Researcher: The target is a phasin domain-containing protein from Nakamurella multipartita, possibly just one domain of it, and the binder is a nanobody.

Target sequence: MGGDATTLDAQSTAWFETFCTGLQPLNALRNVDSQQGLADAMTQAGQAFQATAAQLATLPPPTFEGGSELSQTSQAAMQSFGQTFTEFGQRVLTIKDGDTAAQQQFQQDLQAAAAESPAAQIKLNPELTKAVQQIPACQTLGSS

Starting nanobody: EVQLVESGGGLVQAGGSLRLSCVASGIISFLFFMAWYRQPPGNERDWVATIFAGYKFYADSVKGRFTVSRDNAKNTLYLQMNSLEPEDTATYYCWDVLFGIWGQGTLVTVSS

This is the structural model for those sequences.
């Protein structure tokens, strides 16, 4: 409901820039080629998520209707992902080569933990989505 | 908002192959932690496969026949299904595990 504008105001833009920058470490997970690399990438992402949650808590929320709720939910999601990625980043190092049962249990436990995050409650209408995609930090999410 | 759209379902004879696609759009579409589920007619959704970073996991019932893959440049997740059996008949869904987003599904019917 943020209106028909193709641009966000400065307060909302700064908030999304911080939010999107905090998600950038997820890009490294797409290029992991070792168990240690996975552990390192998850731990770094977890630390970044915790730092980002703290940063968002210090920023005024997006100014559009629902922006305060978006900020609160995003902080909770970042805190949840921070805990999950840090925990599972250390846990992955305990899984021995060839132990496929332990590997399957790991991914099942990770899925269950990730599903407890409130991230599914984060909703942007299509026009807000387009406006956020104009922010450079948000354009690089999910790309190399 | 992130959206996931599955395609590639259809009618195929036993022993045949299909490739399902799941195209992601929106701000948050990393595709590094994705899963395929299927819902046979009248039943619960069953896990099929997961891709997490470069790791791939499969349910025992599909291991060796199905392959999950990701094309990051196209924001697309694939499920290659070979040696299909009538028991594979289901609506197939992709799921973004991190953000809790489901696609609307694509129907696969395997005839004997």
């Amino acid at each position: 409901m943020g209106g028909d504008a193709t641009t966000l105001d400065a307060q909302s833009t700064a908030w999304f820039e911080t939010f999107c920058t905090g998600l950038q470490p997820l890009n490294a997970l797409r290029n992991v080629d070792s168990q240690q690399g996975l552990a390192d990438a998850m731990t770094q992402a977890g630390q970044a998520f915790q730092a980002t949650a703290a940063q968002l808590a210090t920023l005024p929320p997006p100014t559009f209707e629902g922006g305060s709720e978006l900020s609160q939910t995003s902080q909770a999601a970042m805190q949840s992902f921070g805990q999950t990625f840090t925990e599972f980043g250390q846990r992955v190092l305990t899984i021995k080569d060839g132990d496929t049962a332990a590997q399957q249990q790991f991914q099942q436990d990770l899925q269950a933990a990730a599903a407890e995050s409130p991230a599914a409650q984060i909703k942007l209408n299509p026009e807000l989505t387009k406006a956020v995609q104009q922010i450079p930090a948000c354009q690089t999410l999910g790309s190399s | 908002e992130v959206q996931l759209v599955e395609s590639g379902g259809g009618l195929v004879q036993a022993g045949g192959s299909l490739r399902l696609s799941c195209v992601a759009s929106g701000i948050i579409s990393f595709l590094f932690f994705m899963a395929w589920y299927r819902q046979p007619p009248g039943n619960e959704r069953d896990w099929v496969a997961t891709i997490f970073a470069g790791y791939k996991f499969y349910a025992d019932s599909v291991k060796g026949r199905f392959t999950v893959s990701r094309d990051n440049a196209k924001n697309t997740l694939y499920l290659q299904m070979n040696s299909l059996e009538p028991e594979d008949t289901a609506t197939y869904y992709c799921w973004d595990v991190l953000f809790g987003i489901w696609g609307q599904g694509t129907l696969v019917t395997v005839s004997s």

Where is the site?

Modeller: It lies mostly on helices, where target residues such as L23, L26, L38, F85 and L110 are bordered by polar R30, Q103 and Q107. Numbering runs sequentially along each chain, without an antibody scheme. All structures here are models, so every binding outcome is a prediction, not a measurement.

Researcher: The starting nanobody is the baseline until something outranks it. What about S29->L/Y55->N? Binder S29 in CDR1 grazes target G142, and Y55 in CDR2 rests on target L38.

Modeller: It ranks far worse. No reliable pose emerges, so there are no new contacts to read. Asparagine may cover a leucine poorly, but either swap could be responsible.

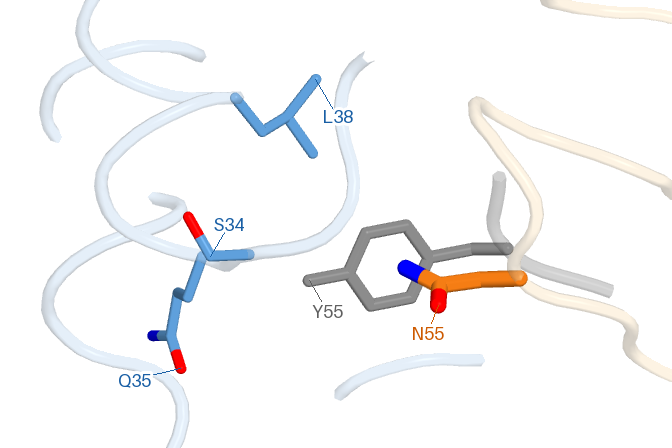
Y55->N near target S34, Q35 and L38, with the old side chain gray, the new one orange and target residues blue. In every panel, a dashed line is a polar contact in that particular model; the text follows the consensus of the predictions, so the two can differ.

Researcher: And I28->F/L98->I? Binder I28 lies against target F19 and L23, and L98 in CDR3 against target F81 and F85.

Modeller: The pair is predicted to be neutral, so the baseline stays. Binder F28 keeps both partners, while I98 keeps only target F81. Both patches still meet hydrophobic side chains, which may explain the tolerance.

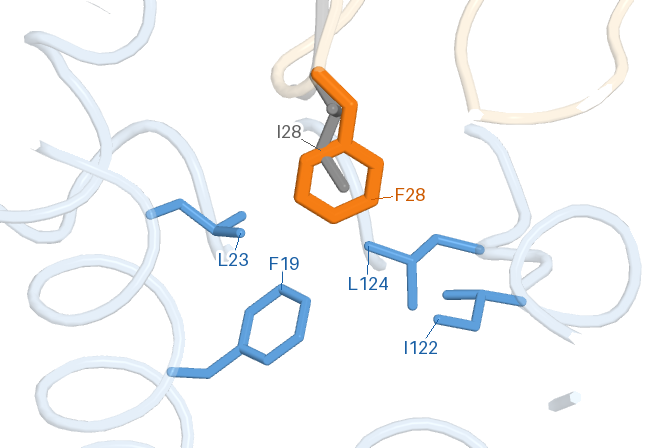
I28->F beside target F19, L23, I122 and L124.

Researcher: What about G26->Y/Y55->N? Binder G26 brushes target Q133, and Y55 covers target L38.

Modeller: This is predicted to be strongly deleterious, again without a dependable pose. Asparagine at 55 is common to both such designs, making it the likely cause, though it is never tested alone.

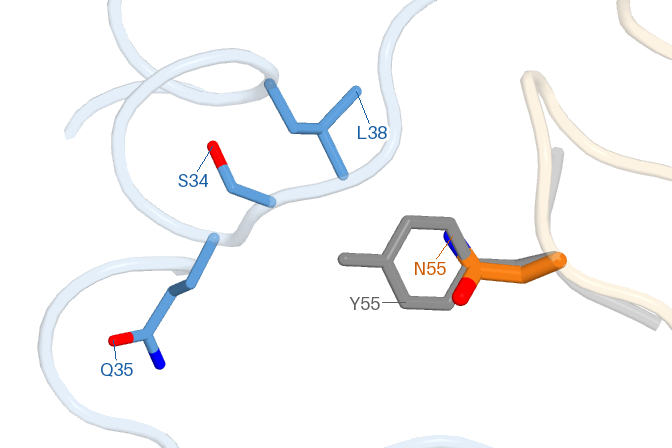
Y55->N beside target S34, Q35 and L38.

Researcher: How does F52->H/Y55->K fare? Both CDR2 rings touch target L38, and F52 also reaches target M42 and L110.

Modeller: The modelled interaction gets weaker. In a shifted pose, binder H52 hydrogen-bonds to target Q103, while K55 meets target Q35 and forms a salt bridge with target D97. These polar links apparently cannot replace the lost hydrophobic packing.

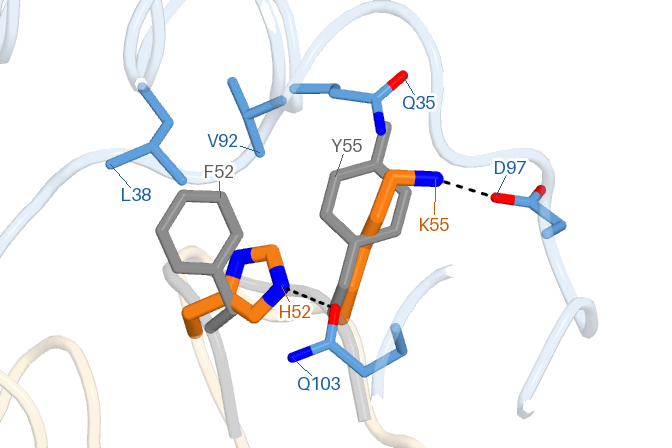
F52->H/Y55->K with target Q35, L38, V92, D97 and Q103, the old binder overlaid on the new pose.

Researcher: What about Y55->L/G100->N? Binder Y55 sits on target L38, and G100 in CDR3 has no consistent partner.

Modeller: It ranks far better and becomes the baseline. The pose shifts: binder L55 fits against target Q35, L38 and V92, N100 meets target A114, and F33 gains target L29, M42 and F85. Leucine plausibly keeps the hydrophobic contact while allowing a better seating, though the swaps share the credit.

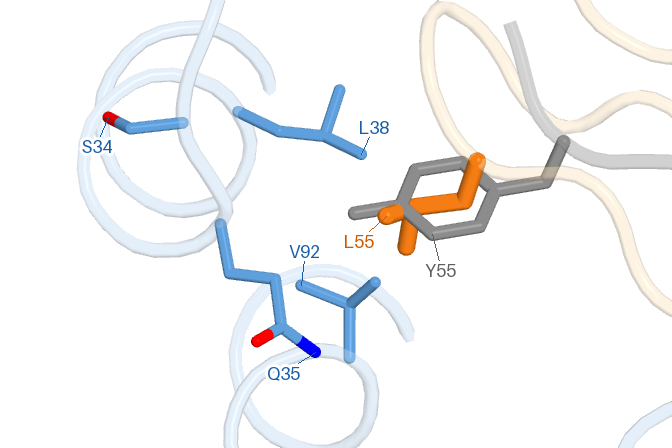
Y55->L with target S34, Q35, L38 and V92.

Researcher: And I27->M/N100->Y? Binder I27 touches target L124, T129 and V132, and N100 touches target A114.

Modeller: That is expected to be a much weaker binder. Its M27 adds target Q133 and its Y100 moves to target A115, but binder F52 and L55 both lose target V92. The longer side chains may disturb the fit of distant CDR2.

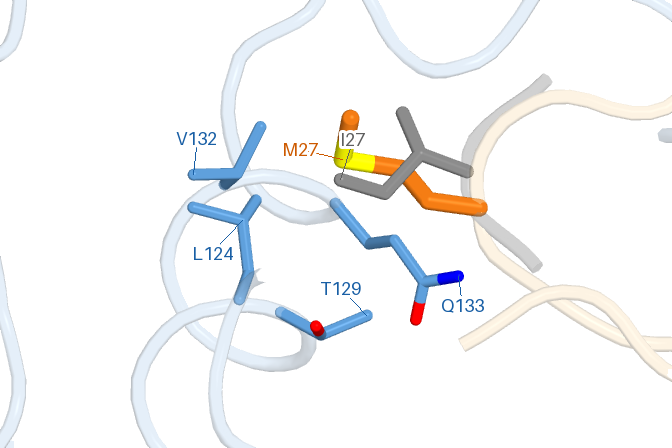
I27->M with target L124, T129, V132 and Q133.

Researcher: What does G26->R/F99->Y do? The backbone of binder G26 hydrogen-bonds to target Q133, and F99 lies against target F81 and A119.

Modeller: The modelled interaction gets much weaker. Binder R26 only skims target I122, Y99 only skims target A120, and I28 loses target F19 and L23. A hydroxyl may be unwelcome in the nonpolar spot by target F81, although the arginine could also be responsible.

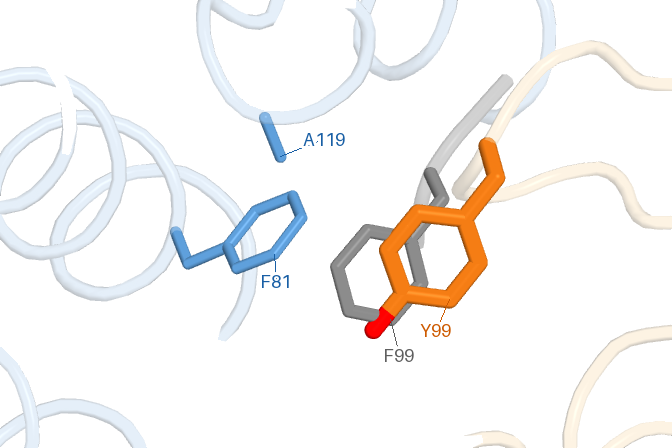
F99->Y near target F81 and A119.

Researcher: What about I28->V/F30->L/F52->W/F57->W? Binder I28 touches target F19 and L23; F30, target L26, L141 and G142; F52, target L38, M42, V92, F106 and L110; and F57, target I95, Q103 and F106.

Modeller: It ranks far worse. Binder V28 trades target F19 for L141, and L30 makes only glancing contact. Binder W57 takes over target V92, which W52 and L55 lose. Less bulk in CDR1 or crowding in CDR2 could each explain it.

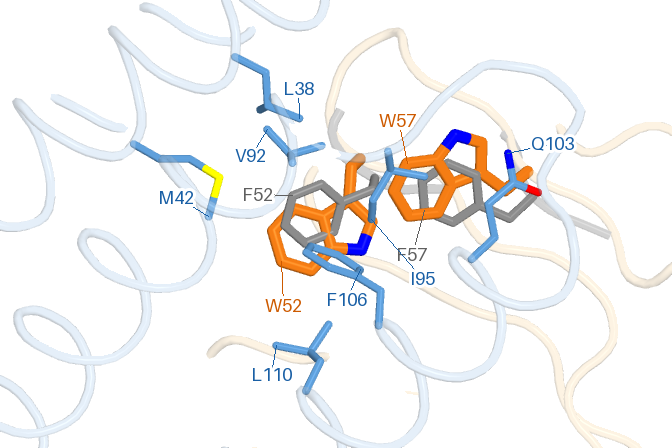
F52->W/F57->W among target L38, M42, V92, I95, F106 and L110.

Researcher: And F33->Y/F52->Y/Y58->K/W95->L? Binder F33 contacts target L29, M42 and F85, and F52 fills the patch around target L38. Binder Y58 grazes target T100 and Q103, while W95 covers target Q111 and A114.

Modeller: The set is predicted to be strongly deleterious. Binder Y33 loses target L29, and Y52 bonds to target Q107 but loses M42 and V92. Binder K58 stays peripheral, and L95 loses target A114. Placing hydroxyls among nonpolar side chains probably contributes.

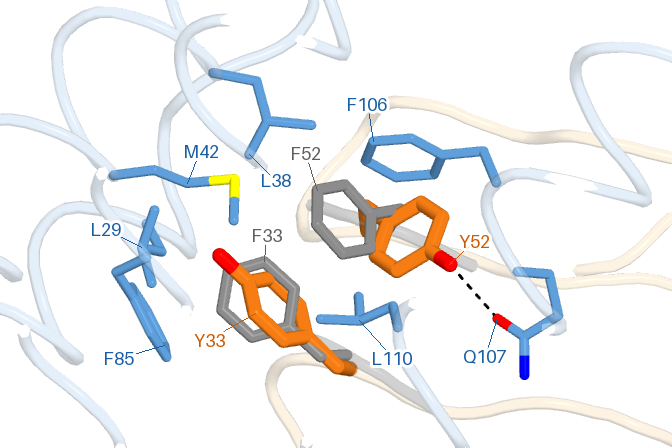
F33->Y/F52->Y with target L29, L38, M42, F85, Q107 and L110.

Researcher: How about T50->H/F52->Y/L55->V/N100->W? Binder T50 hydrogen-bonds to target Q107, F52 and L55 share target L38 and V92, and N100 meets target A114.

Modeller: It is expected to bind much more weakly. Binder H50 touches target Q107 without the bond, Y52 again loses target M42 and V92, and the shorter V55 misses V92 too. Binder W100 bonds to the backbone of target Q111 and adds packing, apparently too little to offset the CDR2 losses.

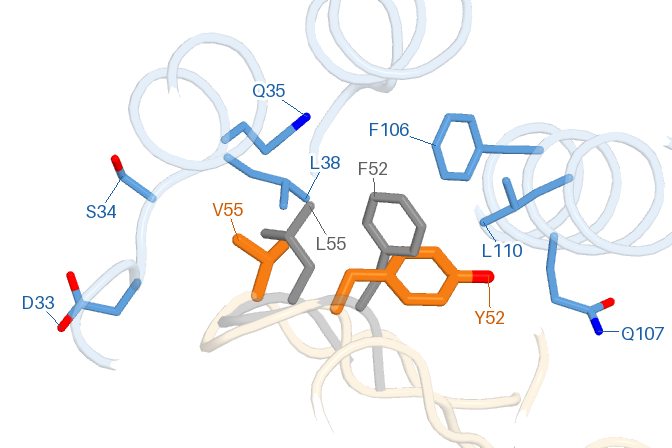
F52->Y/L55->V with target S34, Q35, L38, F106 and L110.

Researcher: What about I28->F/F30->N/A53->G/F57->Y? Binder I28 meets target F19 and L23; F30, target L26, L141 and G142; A53, target L38; and F57, target I95, Q103 and F106.

Modeller: This is predicted to be beneficial, and all four swaps enter the baseline. Binder F28 adds target L124, but N30 has no stable partner, G53 makes only light contact, and Y57 retains just target Q103. Binder G54 gains a backbone-to-backbone hydrogen bond with target V32. Glycine at 53 may ease that approach, but the contacts explain the gain only partly.

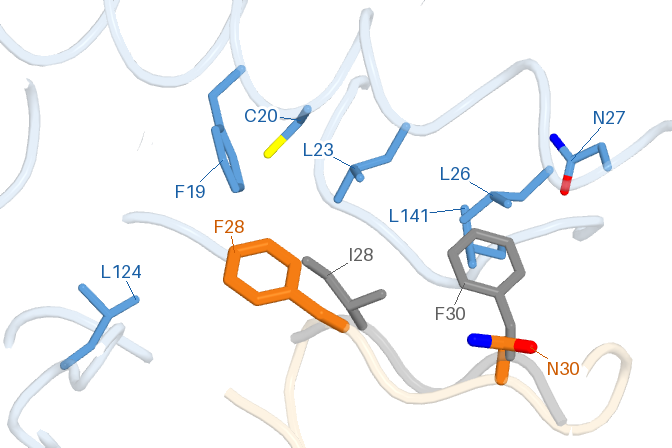
I28->F/F30->N near target F19, L23, L26, N27, L124 and L141.

Researcher: And F32->S/F52->I? Binder F32 leans on target L29 and R30, and F52 now touches target L38 and L110.

Modeller: The modelled interaction gets stronger, giving a new baseline. Binder S32 hydrogen-bonds to the backbone of target L26 and still touches L29. Binder I52 fits against target L38, M42 and F106, while N30 now touches target L26 and bonds to N27. Smaller side chains may let both loops settle closer.

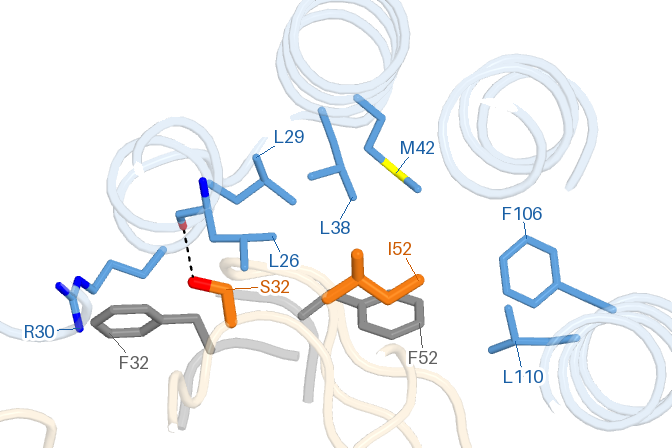
F32->S/F52->I with target L26, L29, R30, L38, M42 and F106.

Researcher: What does T50->N/L98->F do? Binder T50 bonds to target Q107, and L98 nestles against target L26, F81 and F85.

Modeller: It ranks far worse. Binder N50 keeps the bond and F98 adds target L23 and F49, yet I52 loses target M42 and F106, and framework Y37 loses its bond to target Q107. The ring may wedge the binder out of position, so extra local contact need not help.

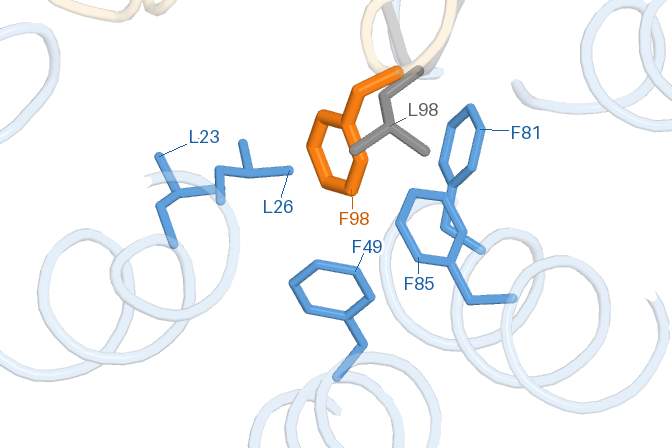
L98->F among target L23, L26, F49, F81 and F85.

Researcher: How about F28->Q/S32->Y/I52->F/A59->V? Binder F28 covers target F19, L23 and L124, and S32 bonds to target L26. Binder I52 meets target L38, M42 and F106, and A59 brushes target Q104.

Modeller: Together they are predicted to be strongly deleterious. Binder Q28 leaves target F19 and L124 for the area around C20 and C138, and Y32 bonds to target R30 instead of L26. Binder F52 trades target M42 for L110, and V59 remains marginal. Loss of CDR1's hydrophobic cover and its backbone bond probably matters.

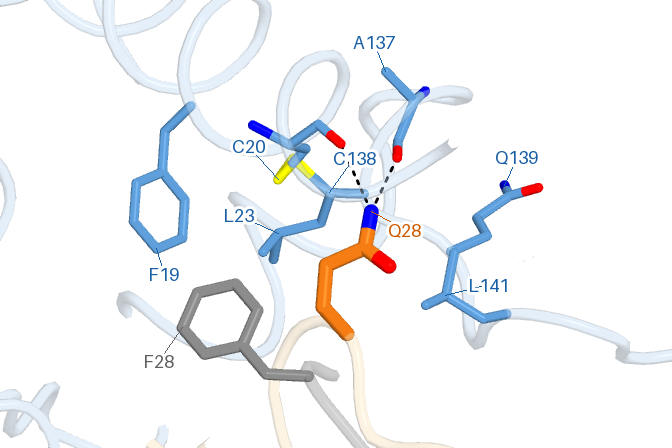
F28->Q near target F19, C20, L23, C138 and L141.

Researcher: And N30->S/S32->F? Binder N30 bonds to target N27 and touches L26, while S32 bonds to that leucine's backbone.

Modeller: The modelled interaction gets much weaker. Both hydrogen bonds go, although the backbone of binder S30 bonds to target R30. Binder F32 spreads widely, reaching target L38, M42 and F85. The small polar pair seems to position CDR1 better than broad aromatic contact does.

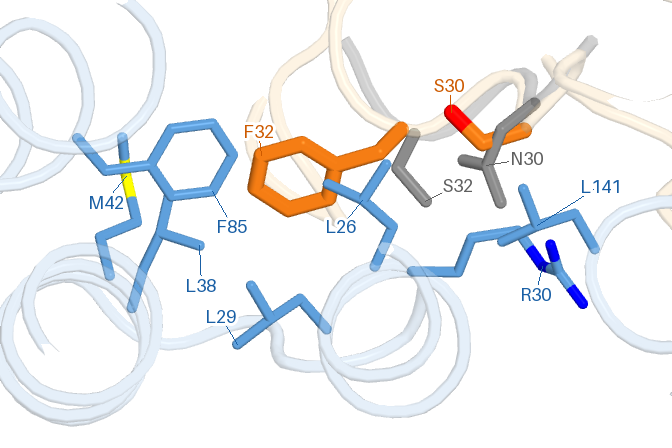
N30->S/S32->F with target L26, L29, R30, L38, M42 and F85.

Researcher: What about F28->A/N30->F/S32->F/Y57->F? Binder F28 covers target F19, L23 and L124, N30 and S32 bond to target N27 and L26, and Y57 now contacts target I95, Q103 and F106.

Modeller: It ranks worse. Binder A28 hardly reaches the target, F30 and F32 pack broadly without those bonds, and F57 keeps the same partners. The ring at 30 covers target L23 and L141, perhaps partly compensating for the one removed at 28.

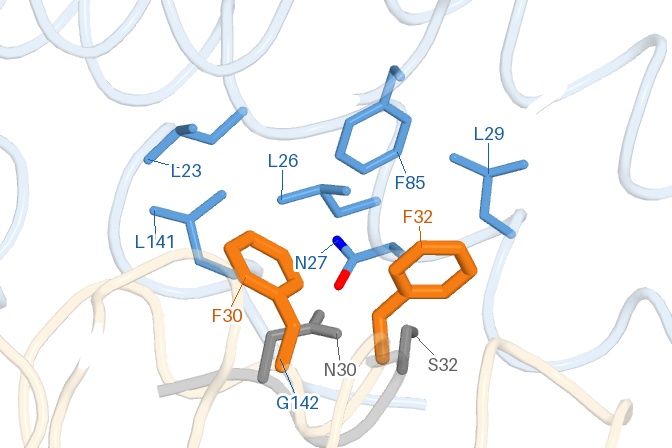
N30->F/S32->F with target L23, L26, N27, L29, F85 and L141.

Researcher: How does S32->T/Y57->G fare? Binder S32 bonds to target L26 and touches L29, and Y57 lies across target I95, Q103 and F106.

Modeller: It is expected to be a much weaker binder. The pose shifts, binder T32 keeps target L29 but lacks the bond, and G57 has no lasting contact. Threonine's methyl may hinder the bond, or removing the ring may unseat the binder.

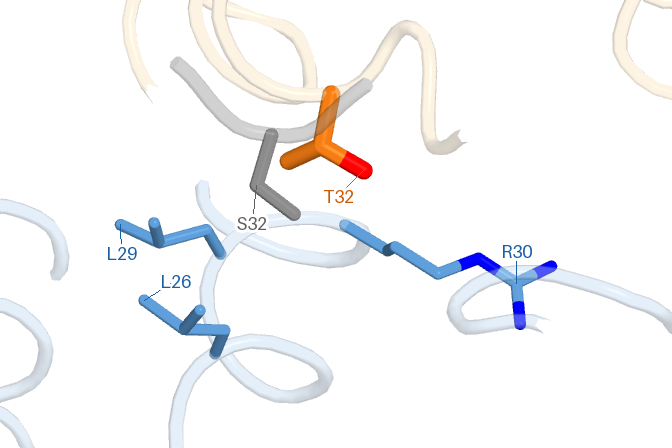
S32->T beside target L26, L29 and R30.

Researcher: And G53->E/W95->I? Binder G53 skims target L29, R30 and V32, and W95 covers target Q111 and A114.

Modeller: This ranks far worse. Binder E53 presses against target L29 and R30 without a salt bridge, and binder I95 scarcely reaches target Q111. Glutamate may crowd a close approach, while isoleucine lacks tryptophan's broad face.

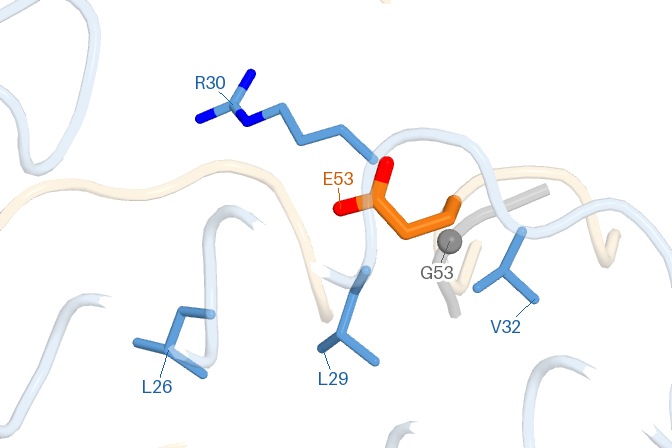
G53->E near target L26, L29, R30 and V32.

Researcher: Which design is best overall?

Modeller: The baseline carrying I28->F/F30->N/F32->S/F52->I/A53->G/Y55->L/F57->Y/G100->N. It ranks far better than the start, and its interface is confidently predicted.

Final sequence: EVQLVESGGGLVQAGGSLRLSCVASGIFSNLSFMAWYRQPPGNERDWVATIIGGLKYYADSVKGRFTVSRDNAKNTLYLQMNSLEPEDTATYYCWDVLFNIWGQGTLVTVSS

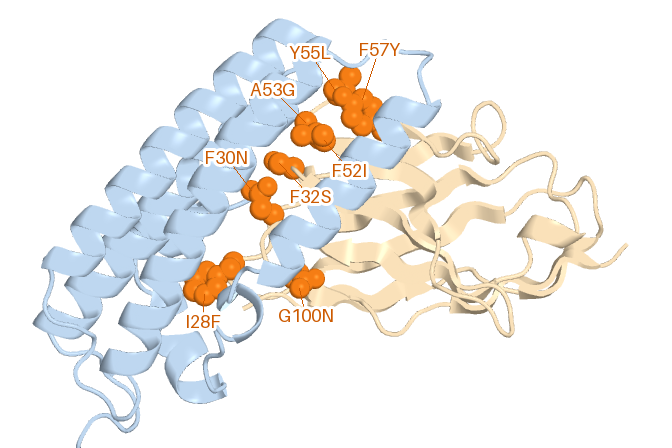
The whole final complex, with the target pale blue, the binder pale orange and side chains that differ from the start as orange spheres.

Researcher: What does this target want from a binder?

Modeller: The predictions favor well-fitted hydrophobic side chains, supported by a few hydrogen bonds, though swaps tested in groups leave individual credit uncertain. In CDR2, they favor aliphatic I52 and L55 around target L38, glycine at 53, and a ring at 57 over target I95 and F106. In CDR1, they favor F28 on target F19 and L23, F33 on target F85, and small polar N30 and S32 bonding to target N27 and L26. In CDR3, they keep W95 over target Q111, L98 and F99 against target F81, and a modest N100 by target A114. Binder Y37 and T50 supply hydrogen bonds to target Q107.

They disfavor asparagine or lysine at binder position 55, histidine, tyrosine or tryptophan at 52, added hydroxyls at 33 or 99, and large rings at 98 or 100. Once binder N30 and S32 are in place, they also disfavor bringing back a ring at 32, however much more of the target it touches.